Client: What is the target, and where does the binder sit?

Consultant: It is an AAA family ATPase from Alphaproteobacteria, possibly just one domain. The site spans several strands and the neighboring helices and loops.

Target sequence: MADLEQKAIGLLRITQIKVLVIDEVHNLLCGSHRDQRVILNTLRFLSNELRMSLVCFGVMEAREAIHGDVQLARRFEAFTLPRWSANQEFEDLIRAALRNLPLRQPSVLTAKSLRHILQATQGLTAGIFTMLNALTIATIENGREQITDDAVLQWTPLIQPEAAYS

Client: We start from an 82-residue minibinder with two helices and a strand near its end.

Starting sequence: LSEEEQLKILAEAAGKKIKKIASKVVKIVKEFLDKDKDKDKDKEKDKEKEKALKILEEHIEDLILRYMYDPDNGQIFVLKAN

Folding the sequences together gives this model.
Amino acid sequence: MADLEQKAIGLLRITQIKVLVIDEVHNLLCGSHRDQRVILNTLRFLSNELRMSLVCFGVMEAREAIHGDVQLARRFEAFTLPRWSANQEFEDLIRAALRNLPLRQPSVLTAKSLRHILQATQGLTAGIFTMLNALTIATIENGREQITDDAVLQWTPLIQPEAAYS
Amino acid sequence: LSEEEQLKILAEAAGKKIKKIASKVVKIVKEFLDKDKDKDKDKEKDKEKEKALKILEEHIEDLILRYMYDPDNGQIFVLKAN
């Protein structure tokens, strides 16, 4: 870890790189509180001593780690990529997805069905596509080859782990 | 729909949001870099900087797309100029 970091810092200085994009920063911050502090201090060093702009992508765990360091938290602008909500962008997503399904009949859904999709998937993109794929398979198997409002409204996620453990 | 097809559909539907967020991220990066630079009169260096920022913006757009697809509440942190 430390040897690789030292080689990376030396290379960055030689090449005069001014921007560093760190993907999956939560993986660097997943260790003990002491290990997190080492990584956070390295980020502070890169910004202060090497005058580098930093862009980090991660998940909520990274946000929590960074906000645990008040000095560092003040220095970052944070953006959250939210779940889908009931708006035109979501309607456009569903409409585009439906046009691309391998079905013989066009699928047109009401606003009520769109709201049900959001509720069933919690607005998570991967979940939305999983639901649409499952509905597509079901309508191919029954021969209708069209996703209907009734099919959407009756669809239940196969897995609800939080409810299953109550 | 394959994952590649799903990402393409997402890019079409959310393209404006992705570009807007990426533009905000790159603006903060540019402000950071401008605050630290000496006054540089080299026009060719300014063109190279603009080209590099455009490449950066495209990279940021791709990462935003991927973080919209899978993780719940993806996070972006951008170091501010102080």

Consultant: Every structure and outcome here is a prediction, with no measured affinity behind it. Each step makes swaps in the binder and is compared with the baseline, the best design so far. Swaps carry forward only if they improve on it.

Client: What does Q6L+L33R+N73G do?

Consultant: Computed binding goes down. Binder L6 still rests on target F129, but R33 gives up leucine's packing against target K18 and V19. Putting a positive charge beside a lysine may hurt, though the swaps aren't tested separately. Binder position 73 only grazes the target either way.

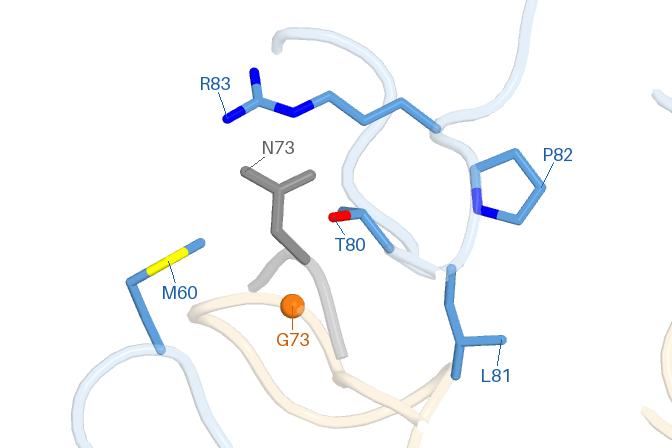
Binder N73G near target M60, T80 and R83, with the old side chain gray, the new one orange and target residues blue. The close-ups each come from a single predicted structure, whose polar contacts are dashed; some don't hold up in repeat predictions, and the text doesn't count them.

Client: And A13V+N73Q+F77L?

Consultant: That ranks higher and becomes the baseline. In the binder's first helix, V13 adds target D92 to alanine's contact with L93. Binder Q73 stays peripheral. On the binder's strand, L77 keeps its backbone hydrogen bond to target C56 but touches less than phenylalanine did, losing target A62 and I66. No single swap can take the credit.

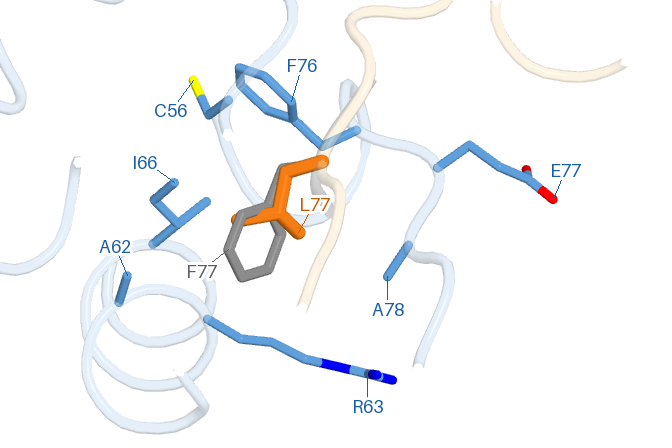
Binder F77L among target C56, R63, I66 and F76.

Client: How does Q75V fare?

Consultant: The calculation disfavors it. Binder Q75, on the strand, hydrogen-bonds to target R63 and T80. Valine keeps the backbone bond to target G58, but its short, nonpolar side chain cannot replace those polar links, which probably explains the drop.

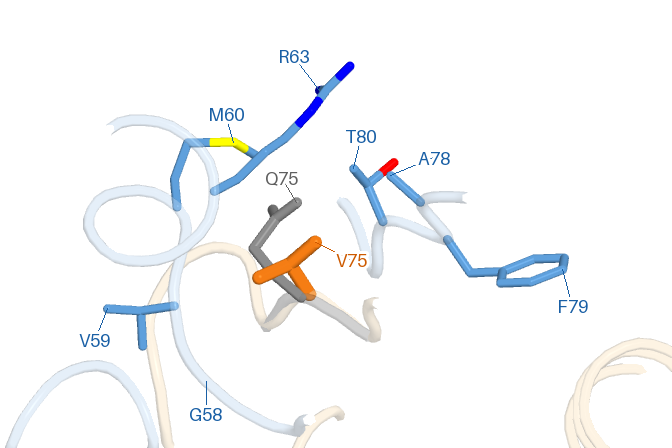
Binder Q75V beside target G58, R63 and T80.

Client: What about G74V?

Consultant: It ranks far lower. Binder position 74, in the loop before the strand, keeps its backbone bond to target L81, and valine even adds packing there. Those contacts don't explain the loss. The loop may need a backbone shape that glycine adopts easily and valine resists.

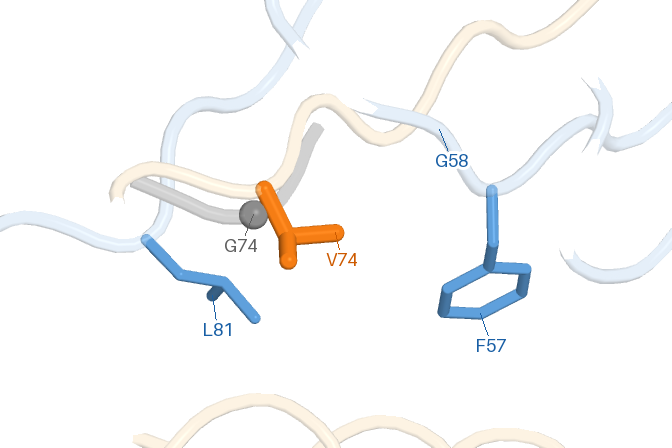
Binder G74V near target F57, G58 and L81.

Client: What happens with V13M+D36Y+I76E?

Consultant: Computed binding goes down sharply. Binder M13 additionally reaches target A96, while Y36 trades a salt bridge with target R51 for packing. On the binder's strand, E76 loses isoleucine's snug contact with target F57 and F79, and the backbone bond to the latter. A charge in that greasy patch is my main suspect.

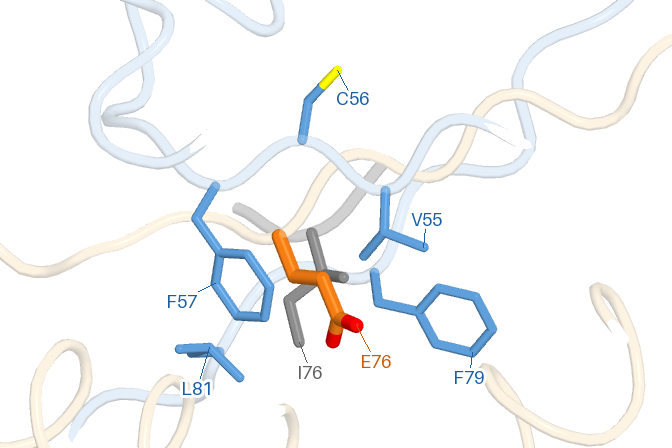
Binder I76E near target F57, F79 and L81.

Client: And L63I+D70K?

Consultant: This is expected to be a weaker binder. Both positions lie in the binder's second helix, where I63 still touches target F57 and K70 gains a salt bridge to target E24. The local contacts offer no clear cause, although isoleucine's branching suits a helix less well than leucine's.

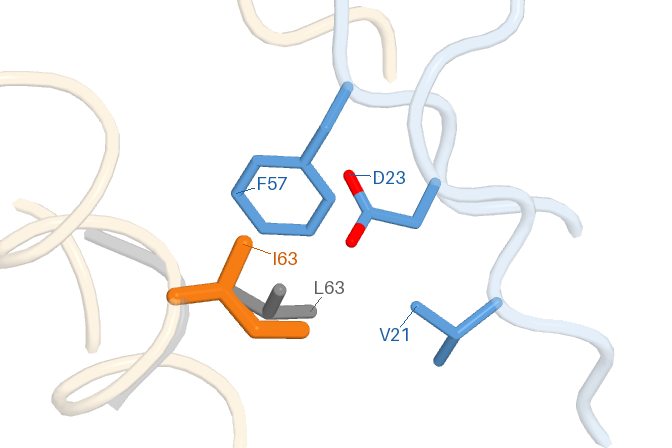
Binder L63I near target V21, D23 and F57.

Client: What does V78R give?

Consultant: It is computed to be strongly unfavorable. Binder V78 points from the strand onto target V55 and F79. Arginine exchanges that for a salt bridge with target E77, and binder K24 and I28 lose target F79 too. The new charge pair apparently cannot repay a disrupted hydrophobic cluster.

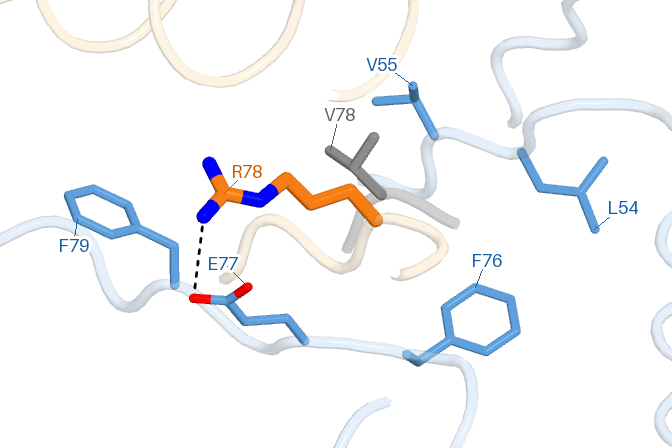
Binder V78R beside target V55, E77 and F79.

Client: How about K24M+K49M+L79W?

Consultant: The combination ranks lower. Binder M24 stays on target F79, while M49 loses lysine's contact with target I17. Binder W79 spreads further than leucine, reaching target R44 and L72 and hydrogen-bonding to S47. Neighboring binder residues also leave target I17, so losses there may outweigh the extra contact.

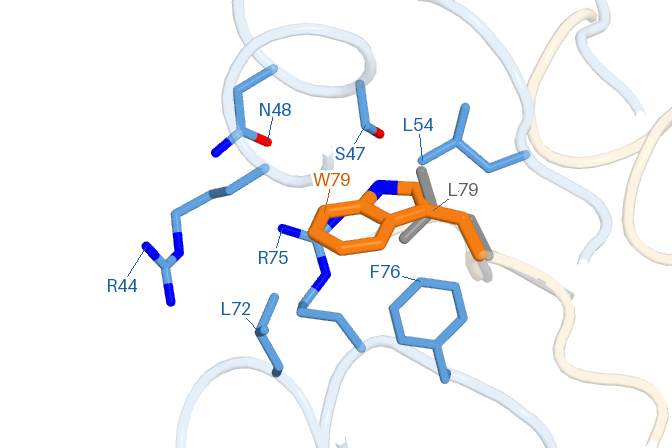
Binder L79W among target R44, S47, L54 and L72.

Client: And D72A?

Consultant: Computed binding goes down. From the loop after the second helix, binder D72 forms a salt bridge with target R83 and leans on target L124. Alanine does neither, suggesting that this acid earns its place.

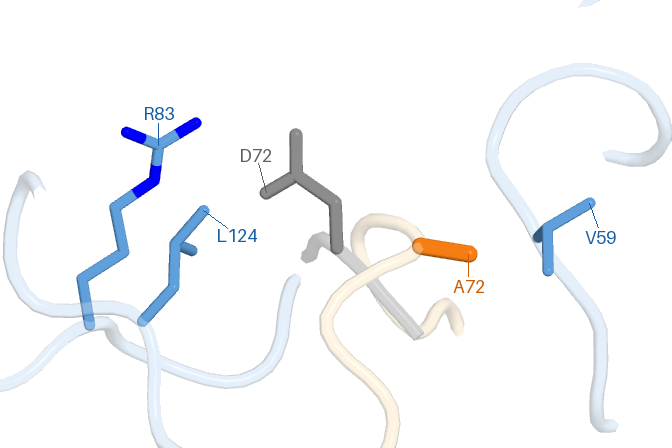
Binder D72A near target R83 and L124.

Client: What comes of K49E+L77F+L79P?

Consultant: It is heavily disfavored by the calculation. Binder E49 only brushes target I17, and F77 regains its broader packing. Binder P79 loses the backbone bond to target L54, along with leucine's contacts. Proline has no amide hydrogen to donate, so broken strand pairing is a likely contributor.

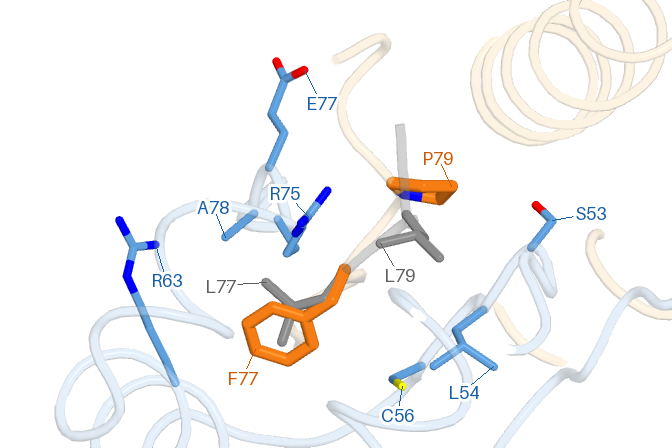
Binder L77F and L79P near target S53, L54, C56 and R63.

Client: What about Y67F+I76T?

Consultant: It ranks far lower, and no reliable bound arrangement emerges, so the new contacts are unknown. In the baseline, binder Y67 hydrogen-bonds to target D23 and the backbone of E24, while binder I76 sits on target F57 and F79. Removing tyrosine's hydroxyl, making position 76 smaller and more polar, or both could be responsible.

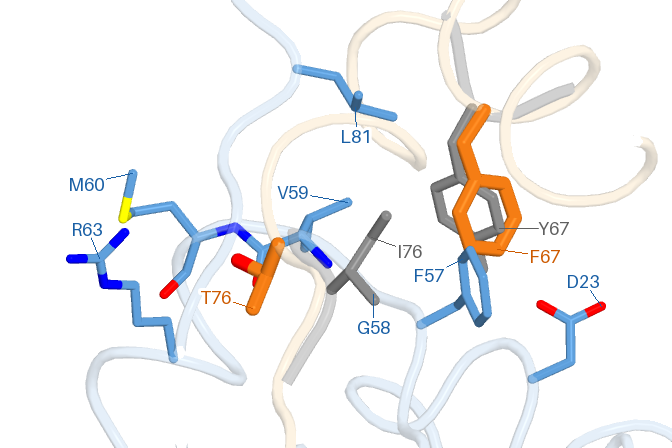
Binder Y67F and I76T, laid onto the earlier design's pose, near target D23, F57 and L81.

Client: How does I21Y+Q75M do?

Consultant: The pair is computed to be unfavorable. Binder Y21, in the first helix, turns glancing contacts with target F79 and L81 into real packing and hydrogen-bonds to the target's T80 backbone. But binder M75, like valine earlier, lacks glutamine's bonds to target R63 and T80. Both results point to a need for polarity there.

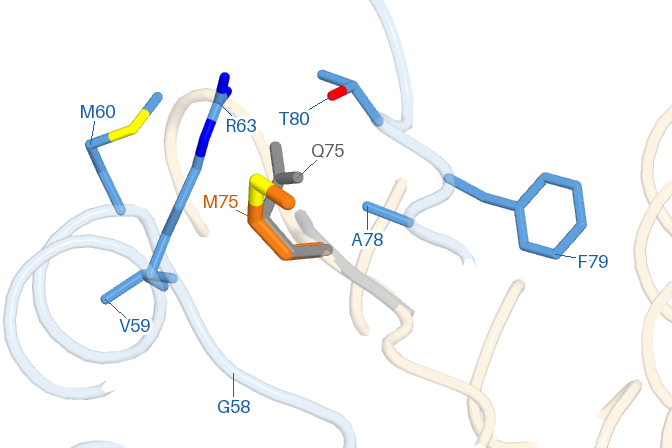
Binder Q75M beside target M60, R63 and T80.

Client: And E5L?

Consultant: Computed binding goes up, making this the new baseline. Binder E5, early in the first helix, has no lasting contact with the target, whereas leucine settles against target N100. As the only swap it gets the credit, plausibly for extending the packed surface.

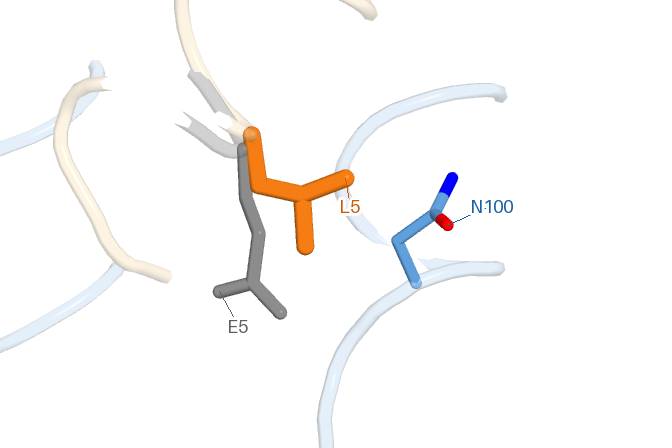
Binder E5L next to target N100.

Client: What does E12Q+K24Y do?

Consultant: It is expected to be a weaker binder. Binder Q12 loses a faint contact with target R99, while Y24 stays on target F79 and adds a hydrogen bond to target E77. Elsewhere, binder D72 loses its salt bridge to target R83, which may matter, but the cause is unclear.

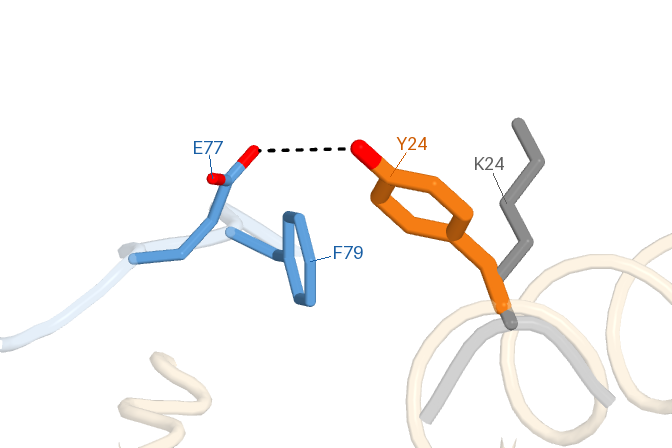
Binder K24Y beside target E77 and F79.

Client: What about I60D?

Consultant: That ranks lower. Binder I60, in the second helix, lies against target V21 and F57, and aspartate keeps only the latter. A short, charged side chain is probably a poor match for that nonpolar surface.

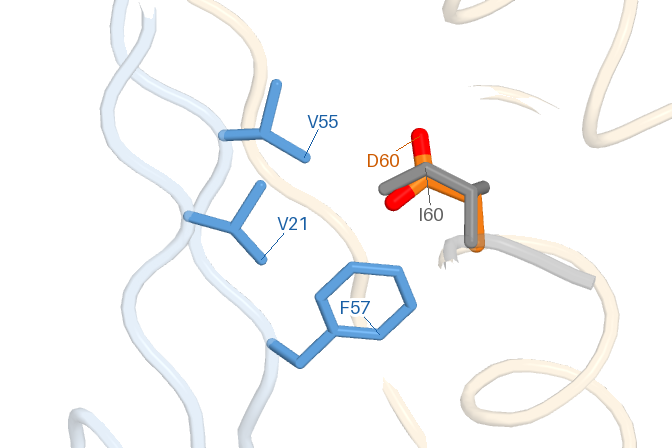
Binder I60D near target V21, V55 and F57.

Client: And V29L+L63I+L77F?

Consultant: Computed binding goes down steeply. Binder L29 sits more firmly than valine on target V19 and V55, I63 keeps target F57, and F77 again reaches target A62 and I66. However, binder F32 loses target R51 and M52. The added bulk may shift the first helix, though no swap is isolated.

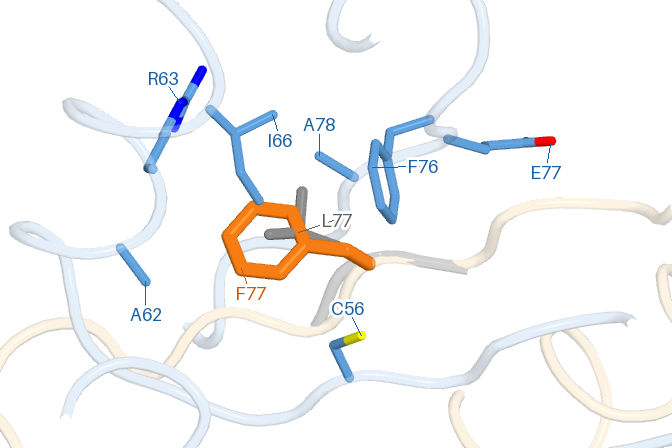
Binder L77F among target C56, A62, I66 and F76.

Client: How does L1M+L79T fare?

Consultant: The calculation favors it, and both swaps join the baseline. Binder M1 keeps leucine's contacts with target N100, L101 and F129 and adds A97. Binder T79 gives up target S47 and R75, but preserves the backbone pairing with target L54 and adds another hydrogen bond to that backbone. Either swap could supply the gain.

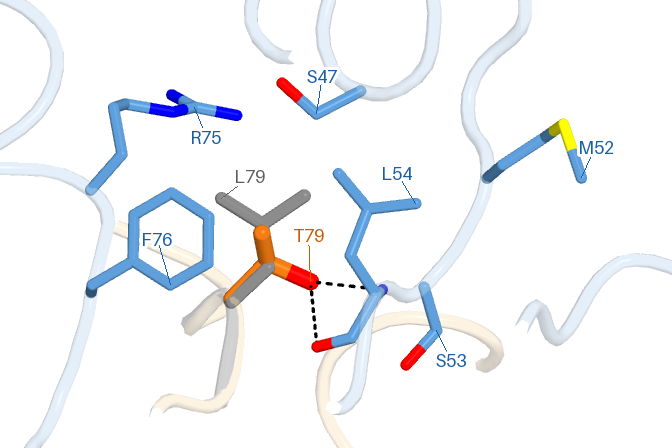
Binder L79T near target S47, L54 and F76.

Client: Which design comes out best overall?

Consultant: This latest one, carrying L1M+E5L+A13V+N73Q+F77L+L79T. It ranks far higher than the start, and its interface is predicted with confidence.

Final sequence: MSEELQLKILAEVAGKKIKKIASKVVKIVKEFLDKDKDKDKDKEKDKEKEKALKILEEHIEDLILRYMYDPDQGQILVTKAN

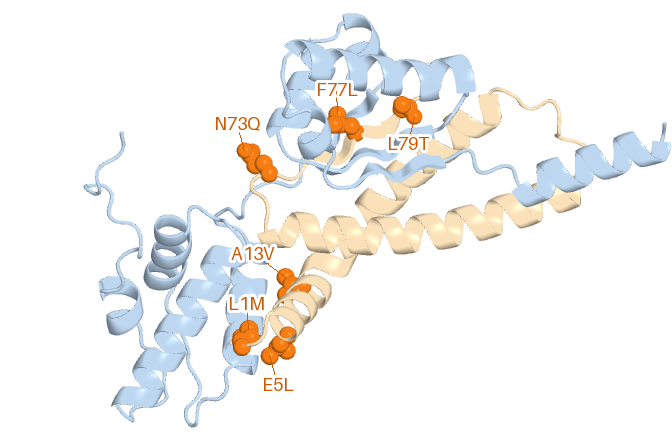
The final complex, with the target pale blue, the binder pale orange and side chains that differ from the start as orange spheres.

Client: So what does this target want from a binder?

Consultant: The predictions favor a strand, roughly binder positions 75 to 79, whose backbone pairs with target strands on both sides. Binder I76 and V78 supply hydrophobic side chains for target V55, F57 and F79, and I60 is better left nonpolar too. Binder L77 and T79 belong to the best design, though neither is tested alone.

Around that core, the calculation favors specific polar partners: binder Q75 for target R63 and T80, D72 for target R83, and probably Y67 for target D23. It prefers glycine to valine at binder position 74. At the binder's N-terminal end, it favors nonpolar side chains against the target helix around L93 to N100, with the clearest evidence for L5.

The predictions argue against charges at binder positions 60, 78 and probably 76, nonpolar replacements for Q75, and probably proline in the strand. Extra bulk or a new salt bridge is not enough on its own, since several variants gain one and still rank lower.